Engineer: The binder covers a surface of helices, strands and loops, with acidic residues on one side, aromatic ones in the middle and arginines on the other. It belongs to the [ribosomal protein bS18]-alanine N-acetyltransferase of Faecalibacillus intestinalis.

The target sequence is: MSIREMKVDDLKRIVELEKDLFLSPWNEEDFIHELKENPMAGYYILEKENQIIGYIGLWFLGDQCQITTIATDRHFQGQGYASQLMEYALEKSEELHYQNVNLEVRVSNVKAIALYQKFGFKNVAVRKRYYSNGEDAYLMIKELEG

The starting minibinder, of 63 residues, is: RKLTIAEALARFKKKYPEEYKEVIAAMKVQSPRYLRNLISGLRNQGKIDEETAEELREVVNSL

The two are predicted to dock like this:
Amino acid sequence: MSIREMKVDDLKRIVELEKDLFLSPWNEEDFIHELKENPMAGYYILEKENQIIGYIGLWFLGDQCQITTIATDRHFQGQGYASQLMEYALEKSEELHYQNVNLEVRVSNVKAIALYQKFGFKNVAVRKRYYSNGEDAYLMIKELEG
Amino acid sequence: RKLTIAEALARFKKKYPEEYKEVIAAMKVQSPRYLRNLISGLRNQGKIDEETAEELREVVNSL
């Protein structure tokens, strides 16, 4: 099992996962833009037995790291793989001396919120009507060493 | 409902012309979820205020 940088050749599988996991999935053009044109982006995949089973996307913006996406194949959820991706992202952000890591999460996603709280993220704001179905998001932030 | 899409974008352009250029370019090619992440990043960096971010989220949700 390993985490490595996402490549264009991965995108067929990544887009399949996006469509399966998200109501408003990123399309292939979004990922191509991130990989080829966004110098502030870091996209990483989790492989198990030569299968892509998850990924995480990061934007390094000033002194902050924003998690743009984190996903695990449905068949592999609940087995600690999202935690491995999160550990990797936090390690990257700490190594690069970012002040915080932040994300938005559906207010209804109790399991994800609990995971983020376990990693030290705190709910700091409500983003009203963040999602296309009208659901709010929590803005969650983890302050890094300081 | 308070503002039309056109009104929200006109207000955004006046207040934050550089951020406007970035968001408009992204709206031509990027998915709604990408756009929400972009708006959030701008807000979290303090490049736009919360009122503008709320108005832009409504624009994106109308697309």

Analyst: All structures and outcomes here come from computation, not experiment. Each step swaps binder residues and is compared with the running best, initially the starting design.

Engineer: What happens with tyrosine in place of Glu58, in helix 4?

Analyst: The modelled interaction gets much weaker. Glu58 forms a salt bridge with target Arg129, which neutral tyrosine cannot replace, and the variant has no reliable placement.

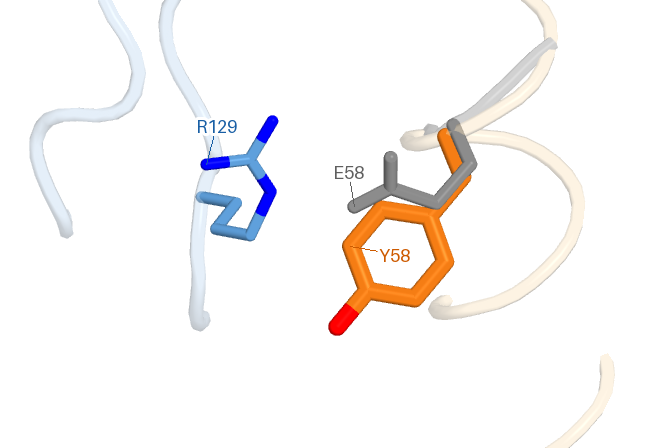
Tyrosine in place of Glu58, overlaid on the earlier pose near target Arg129, with the old side chain gray, the new orange and target residues blue. The close-ups each come from a single predicted structure, whose polar contacts are dashed; the discussion ignores those that don't recur across predictions.

Engineer: And tyrosine in place of Asn44, in helix 3?

Analyst: It underperforms in silico. Asn44 hydrogen-bonds to target Asn102 and Arg127. The ring instead rests against target Asn102 and Leu139 and bonds to Glu104, while helix 4 loses two hydrogen bonds, suggesting that the bulk disturbs its neighbours.

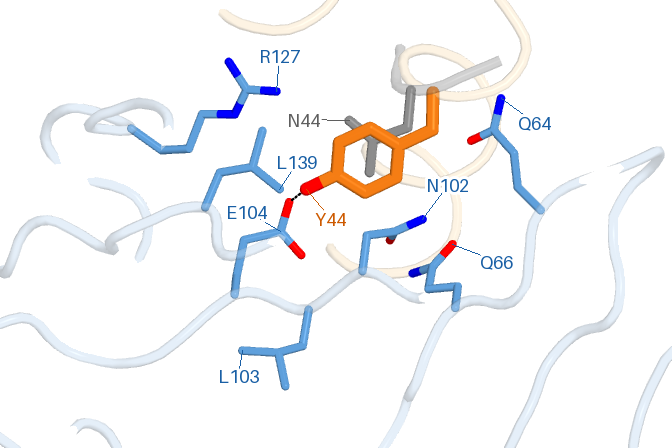
Tyrosine in place of Asn44, among target Asn102, Glu104, Arg127 and Leu139.

Engineer: What about alanine in place of both Pro32 and Ser40, in helix 3?

Analyst: That pair is predicted to be very damaging, with no dependable pose. Pro32 only grazes target Ser24, whereas Ser40 hydrogen-bonds to target Glu104 and Arg127. Losing that hydroxyl is a plausible cause, but neither swap is isolated.

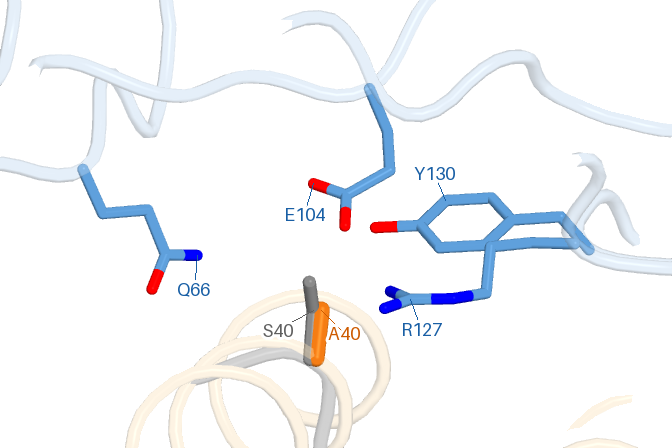
Alanine in place of Ser40, overlaid on the earlier pose near target Glu104 and Arg127.

Engineer: Threonine in place of loop residue Ser31, with histidine in place of Tyr34 in helix 3?

Analyst: By the model, this is far less likely to bind. Ser31 bonds to target Asp30, while Tyr34 nestles against target Trp26 and Trp59 and bonds to His33 and Glu34. The variant cannot be placed with confidence, so its contacts are unknown.

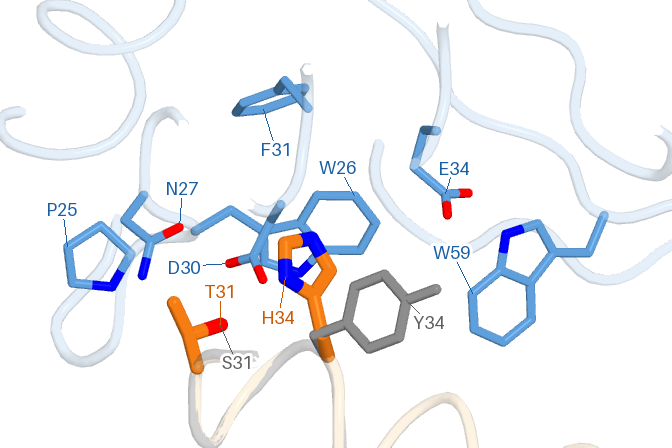
Histidine in place of Tyr34 and threonine in place of Ser31, overlaid on the earlier pose near target Trp26, Asp30 and Trp59.

Engineer: Phenylalanine in place of loop residue Gln30, with histidine in place of Asn37 in helix 3?

Analyst: Together they are predicted to diminish binding. Position 30 trades contact with target Asp30 for His33. Binder His37 keeps asparagine's contacts and adds a bond to target Tyr130, but binder Ser31, Tyr34 and Arg36 each lose a hydrogen bond, which may outweigh that gain.

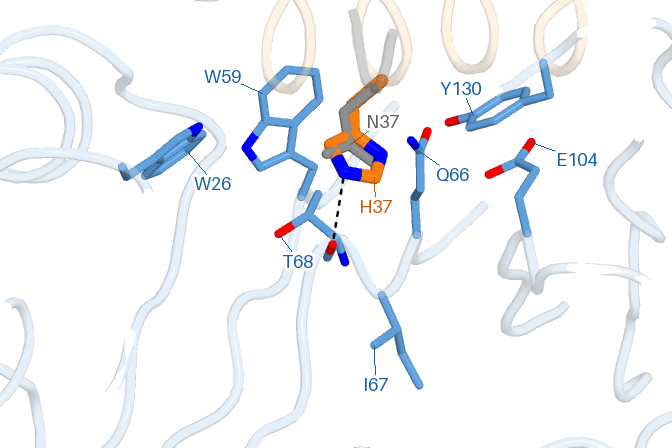
Histidine in place of Asn37, near target Trp59, Thr68 and Tyr130.

Engineer: How does lysine in place of Gln45, in helix 3, fare?

Analyst: It underperforms badly in silico, leaving no trustworthy pose. Gln45 lies against target Leu61, and a charge may be unwelcome beside that hydrophobic side chain.

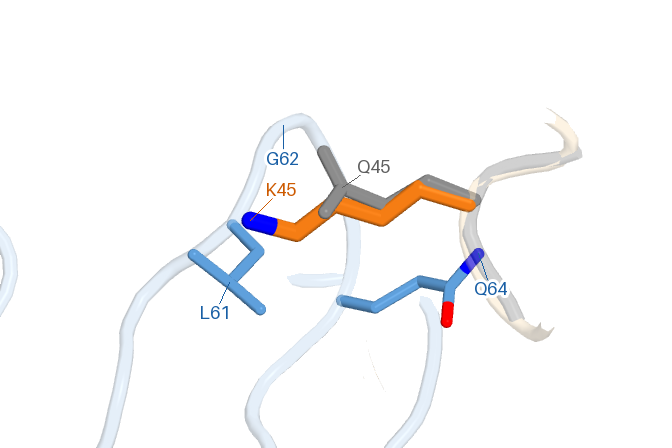
Lysine in place of Gln45, overlaid on the earlier pose near target Leu61.

Engineer: And phenylalanine in place of Asn37?

Analyst: The modelled interaction gets weaker. The ring keeps contact with target Trp59 and Thr68 and reaches Trp26, but loses the hydrogen bond to the Thr68 backbone. Extra packing apparently cannot replace a small, well-fitted amide.

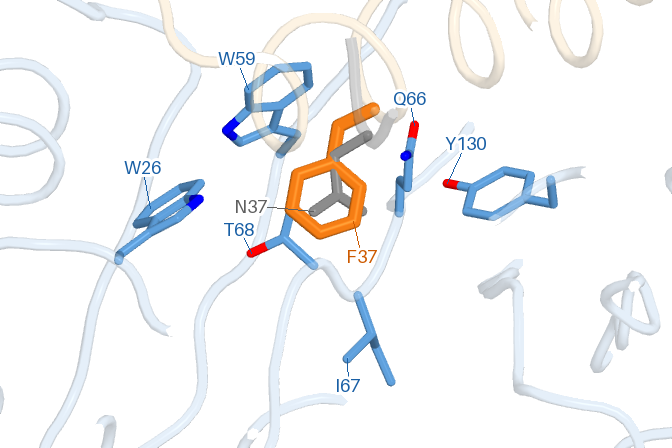
Phenylalanine in place of Asn37, near target Trp26, Trp59 and Thr68.

Engineer: Leucine in place of Glu50 and threonine in place of Asn61, both in helix 4?

Analyst: They are predicted to be tolerated, with no real change, and are not kept. Glu50's salt bridge to target Arg127 goes, as do Asn61's bonds to the target backbone at Arg129 and Tyr131. Both replacements only brush the surface, so those contacts seem dispensable, or offset by new ones from binder Asn44.

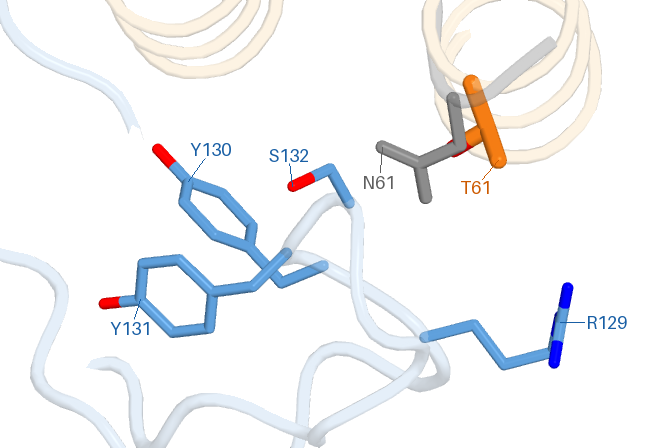
Threonine in place of Asn61, beside target Arg129, Tyr131 and Ser132.

Engineer: What does threonine in place of Ser31 do alone?

Analyst: The modelled interaction stays about level, so serine remains. Threonine preserves both bonds to target Asp30 and also touches Asn27. This points to histidine at binder position 34 as the problem in the earlier pair.

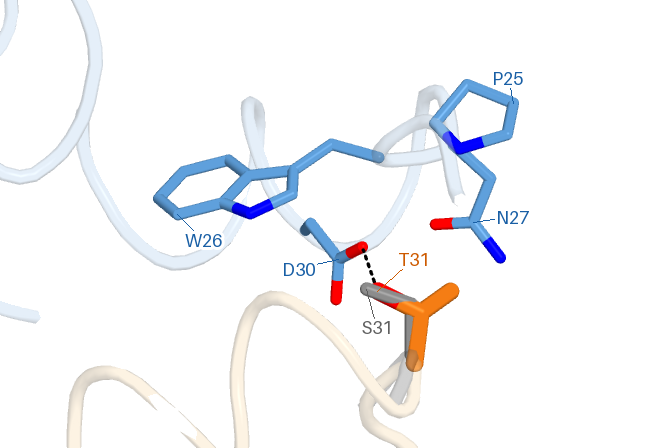
Threonine in place of Ser31, beside target Asn27 and Asp30.

Engineer: Methionine in place of Arg36, in helix 3?

Analyst: Predicted binding diminishes sharply, and no convincing pose emerges. Arg36 bonds to target Ser24 and leans on Tyr130. Methionine offers a flexible chain without the polar tip, which may be what matters here.

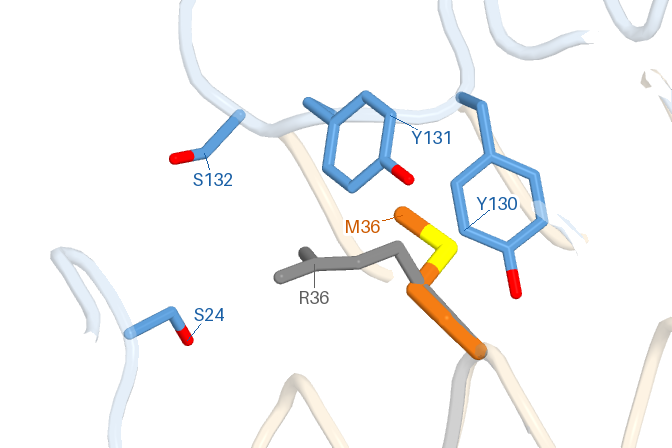
Methionine in place of Arg36, overlaid on the earlier pose near target Ser24 and Tyr130.

Engineer: Aspartate in place of both Asn37 and Asn61?

Analyst: The variant is less likely to bind, by the model, and its pose is uncertain. Both asparagines bond to the target backbone. Aspartate has a similar shape, but its charged side chain cannot donate a hydrogen bond, a possible explanation at either site.

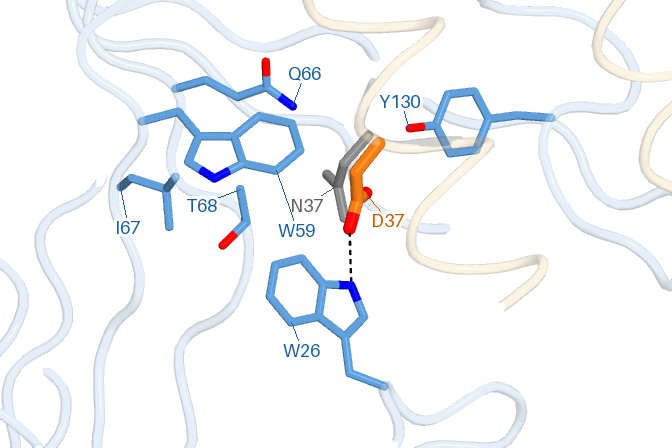
Aspartate in place of Asn37, near target Trp59, Gln66 and Thr68.

Engineer: What about histidine in place of Gln30?

Analyst: It is predicted to boost binding and becomes the running best. Glutamine merely rests against target Asp30, whereas histidine hydrogen-bonds to it and contacts target His33. A polar ring seems to suit both neighbours, while the earlier phenylalanine offers only packing.

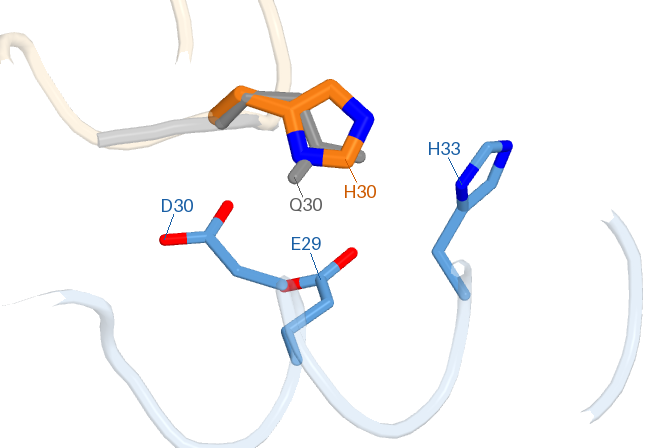
Histidine in place of Gln30, beside target Asp30 and His33.

Engineer: Lysine in place of Val29, in helix 2, with aspartate in place of Glu58?

Analyst: This step outperforms the running best in silico, and both swaps carry forward. Val29 skims target Asp30, and lysine also edges toward His33 and Glu37 on that acidic helix. Binder Asp58 retains the salt bridge to target Arg129. Charge complementarity may help, but neither swap can take sole credit.

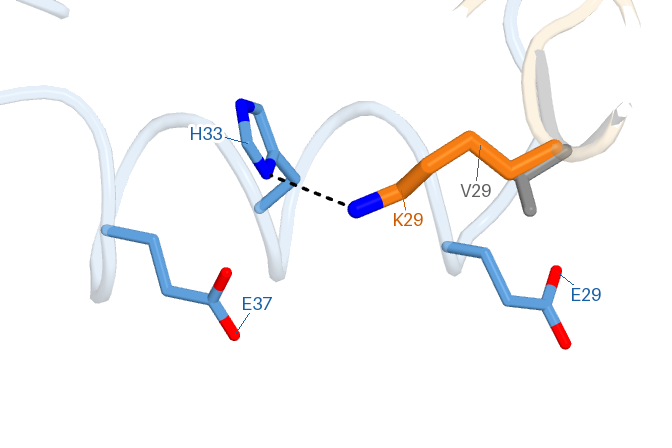
Lysine in place of Val29, near target Glu29, His33 and Glu37.

Engineer: Methionine in place of Arg33, in helix 3, with histidine in place of Glu50?

Analyst: The modelled interaction gets far weaker. The binder shifts, and neither new residue holds a steady contact. Arg33's salt bridge to target Glu18 and its packing against Phe22 and Trp26 disappear. Since an earlier variant tolerates losing Glu50, the arginine is the likelier cause.

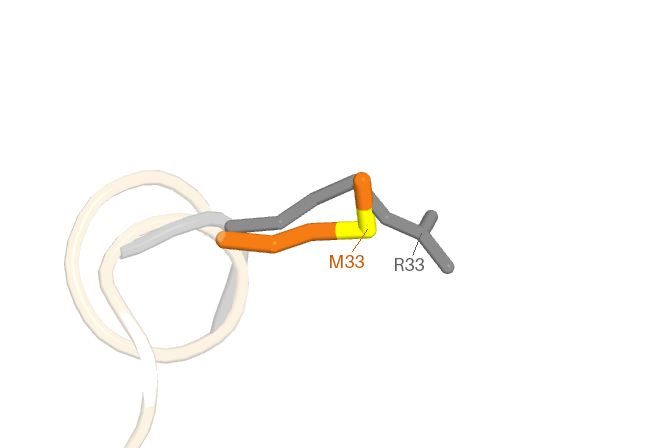
Methionine in place of Arg33, with the old binder overlaid on the new pose and no target residue near enough to draw.

Engineer: Glycine in place of Ser31, with aspartate in place of Asn37?

Analyst: The combination is predicted to be severely damaging, without a credible pose. Glycine removes the hydroxyl that bonds to target Asp30, and aspartate removes the amide facing the backbone of target Thr68. Either loss could contribute.

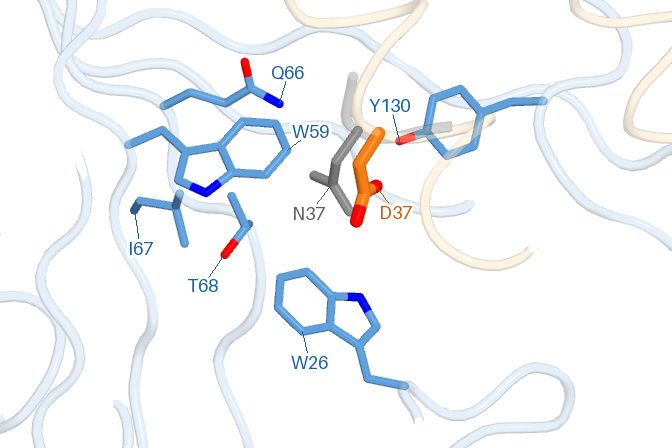
Aspartate in place of Asn37, overlaid on the earlier pose near target Trp59 and Thr68.

Engineer: And tryptophan in place of Arg43, in helix 3?

Analyst: That swap is predicted to be advantageous and joins the running best. Arg43 puts a positive charge near target Arg127, whereas tryptophan lies against that residue. Trading repulsion for packing probably helps, even though binder Glu50 loses its salt bridge there.

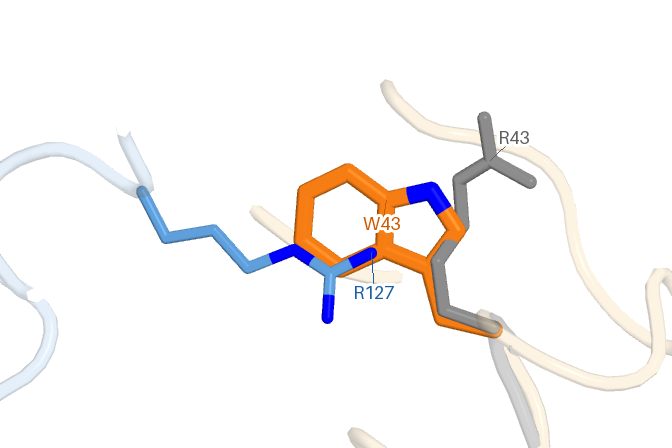
Tryptophan in place of Arg43, beside target Arg127.

Engineer: Arginine in place of both Lys2, in the opening loop, and Trp43?

Analyst: By the model, binding becomes much less likely. Position 43 loses its hold on target Arg127. Lys2 has no steady contact, yet Arg2 reaches target Trp59 and Thr68, normally covered by helix 3, suggesting a rearranged complex.

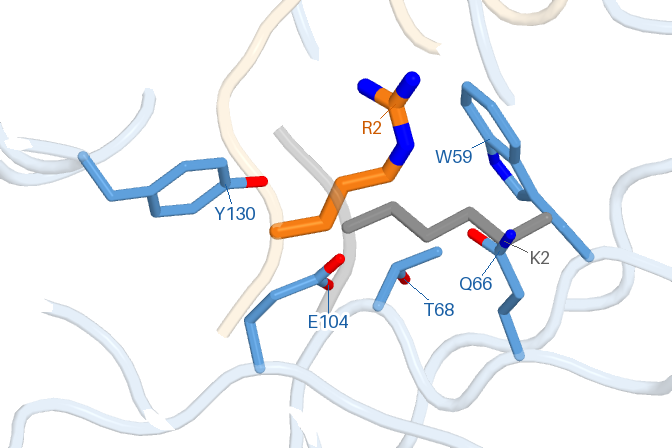
Arginine in place of Lys2, near target Trp59 and Thr68, with the old binder overlaid on the new pose.

Engineer: Alanine in place of Gly41, in helix 3?

Analyst: It underperforms in silico. Glycine lightly touches target Leu61 and Gln66. Alanine meets target Trp59, but binder Leu38 loses contact with that ring and binder Tyr34 loses its bond to target His33. Even a methyl group may crowd this spot.

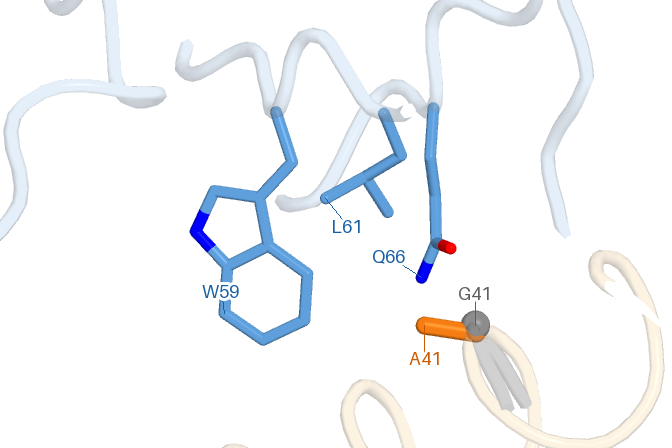
Alanine in place of Gly41, near target Trp59, Leu61 and Gln66.

Engineer: Arginine in place of Lys2, with proline in place of Ile5 in helix 1?

Analyst: The pair is predicted to diminish binding. Neither original residue steadily touches the target, nor does the proline. Arg2 meets the like-charged target Arg129, and binder Ser40 loses its bond to target Arg127. Repulsion or a disturbed helix could be responsible.

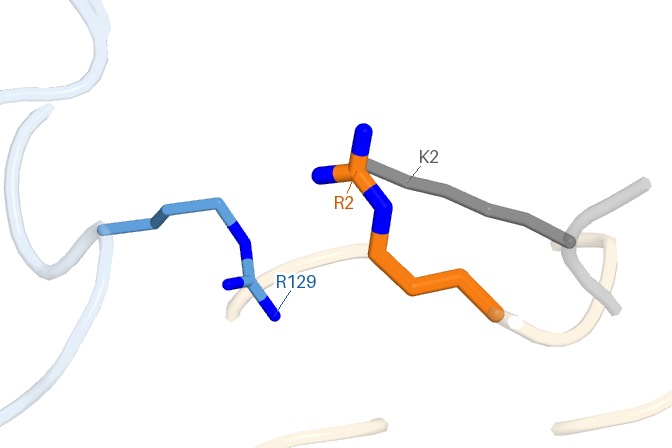
Arginine in place of Lys2, beside target Arg129.

Engineer: Which design comes out best overall?

Analyst: The one with lysine in place of Val29, histidine in place of Gln30, tryptophan in place of Arg43 and aspartate in place of Glu58. It far outperforms the start in silico, with a confidently predicted interface.

Its sequence is: RKLTIAEALARFKKKYPEEYKEVIAAMKKHSPRYLRNLISGLWNQGKIDEETAEELRDVVNSL

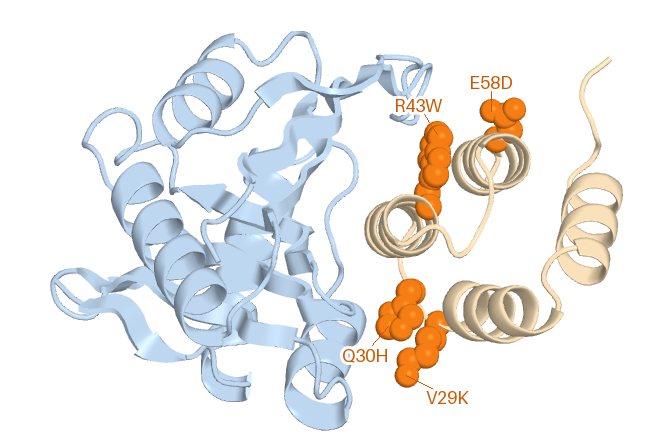
The final complex, with the target pale blue, the binder pale orange and side chains that differ from the start as orange spheres.

Engineer: So what does this target want from a binder?

Analyst: The predictions favor an interface carried by helix 3: arginines at 33 and 36, tyrosine at 34 against the target's tryptophans, compact amides at 37 and 44, glycine at 41, neutral glutamine at 45 and probably a hydroxyl at 40. Support for positions 33, 34 and 40 comes from paired swaps.

Facing the target's acidic helix, they favor histidine at 30, serine or threonine at 31 and perhaps Lys29, which forms a salt bridge with target Glu37 in the final model. On the basic side, they favor tryptophan at 43 against target Arg127 and an acid at 58 for target Arg129. They argue against extra bulk at 37, 41 or 44, charge at 37 or 45, and added positive charge beside the target's arginines.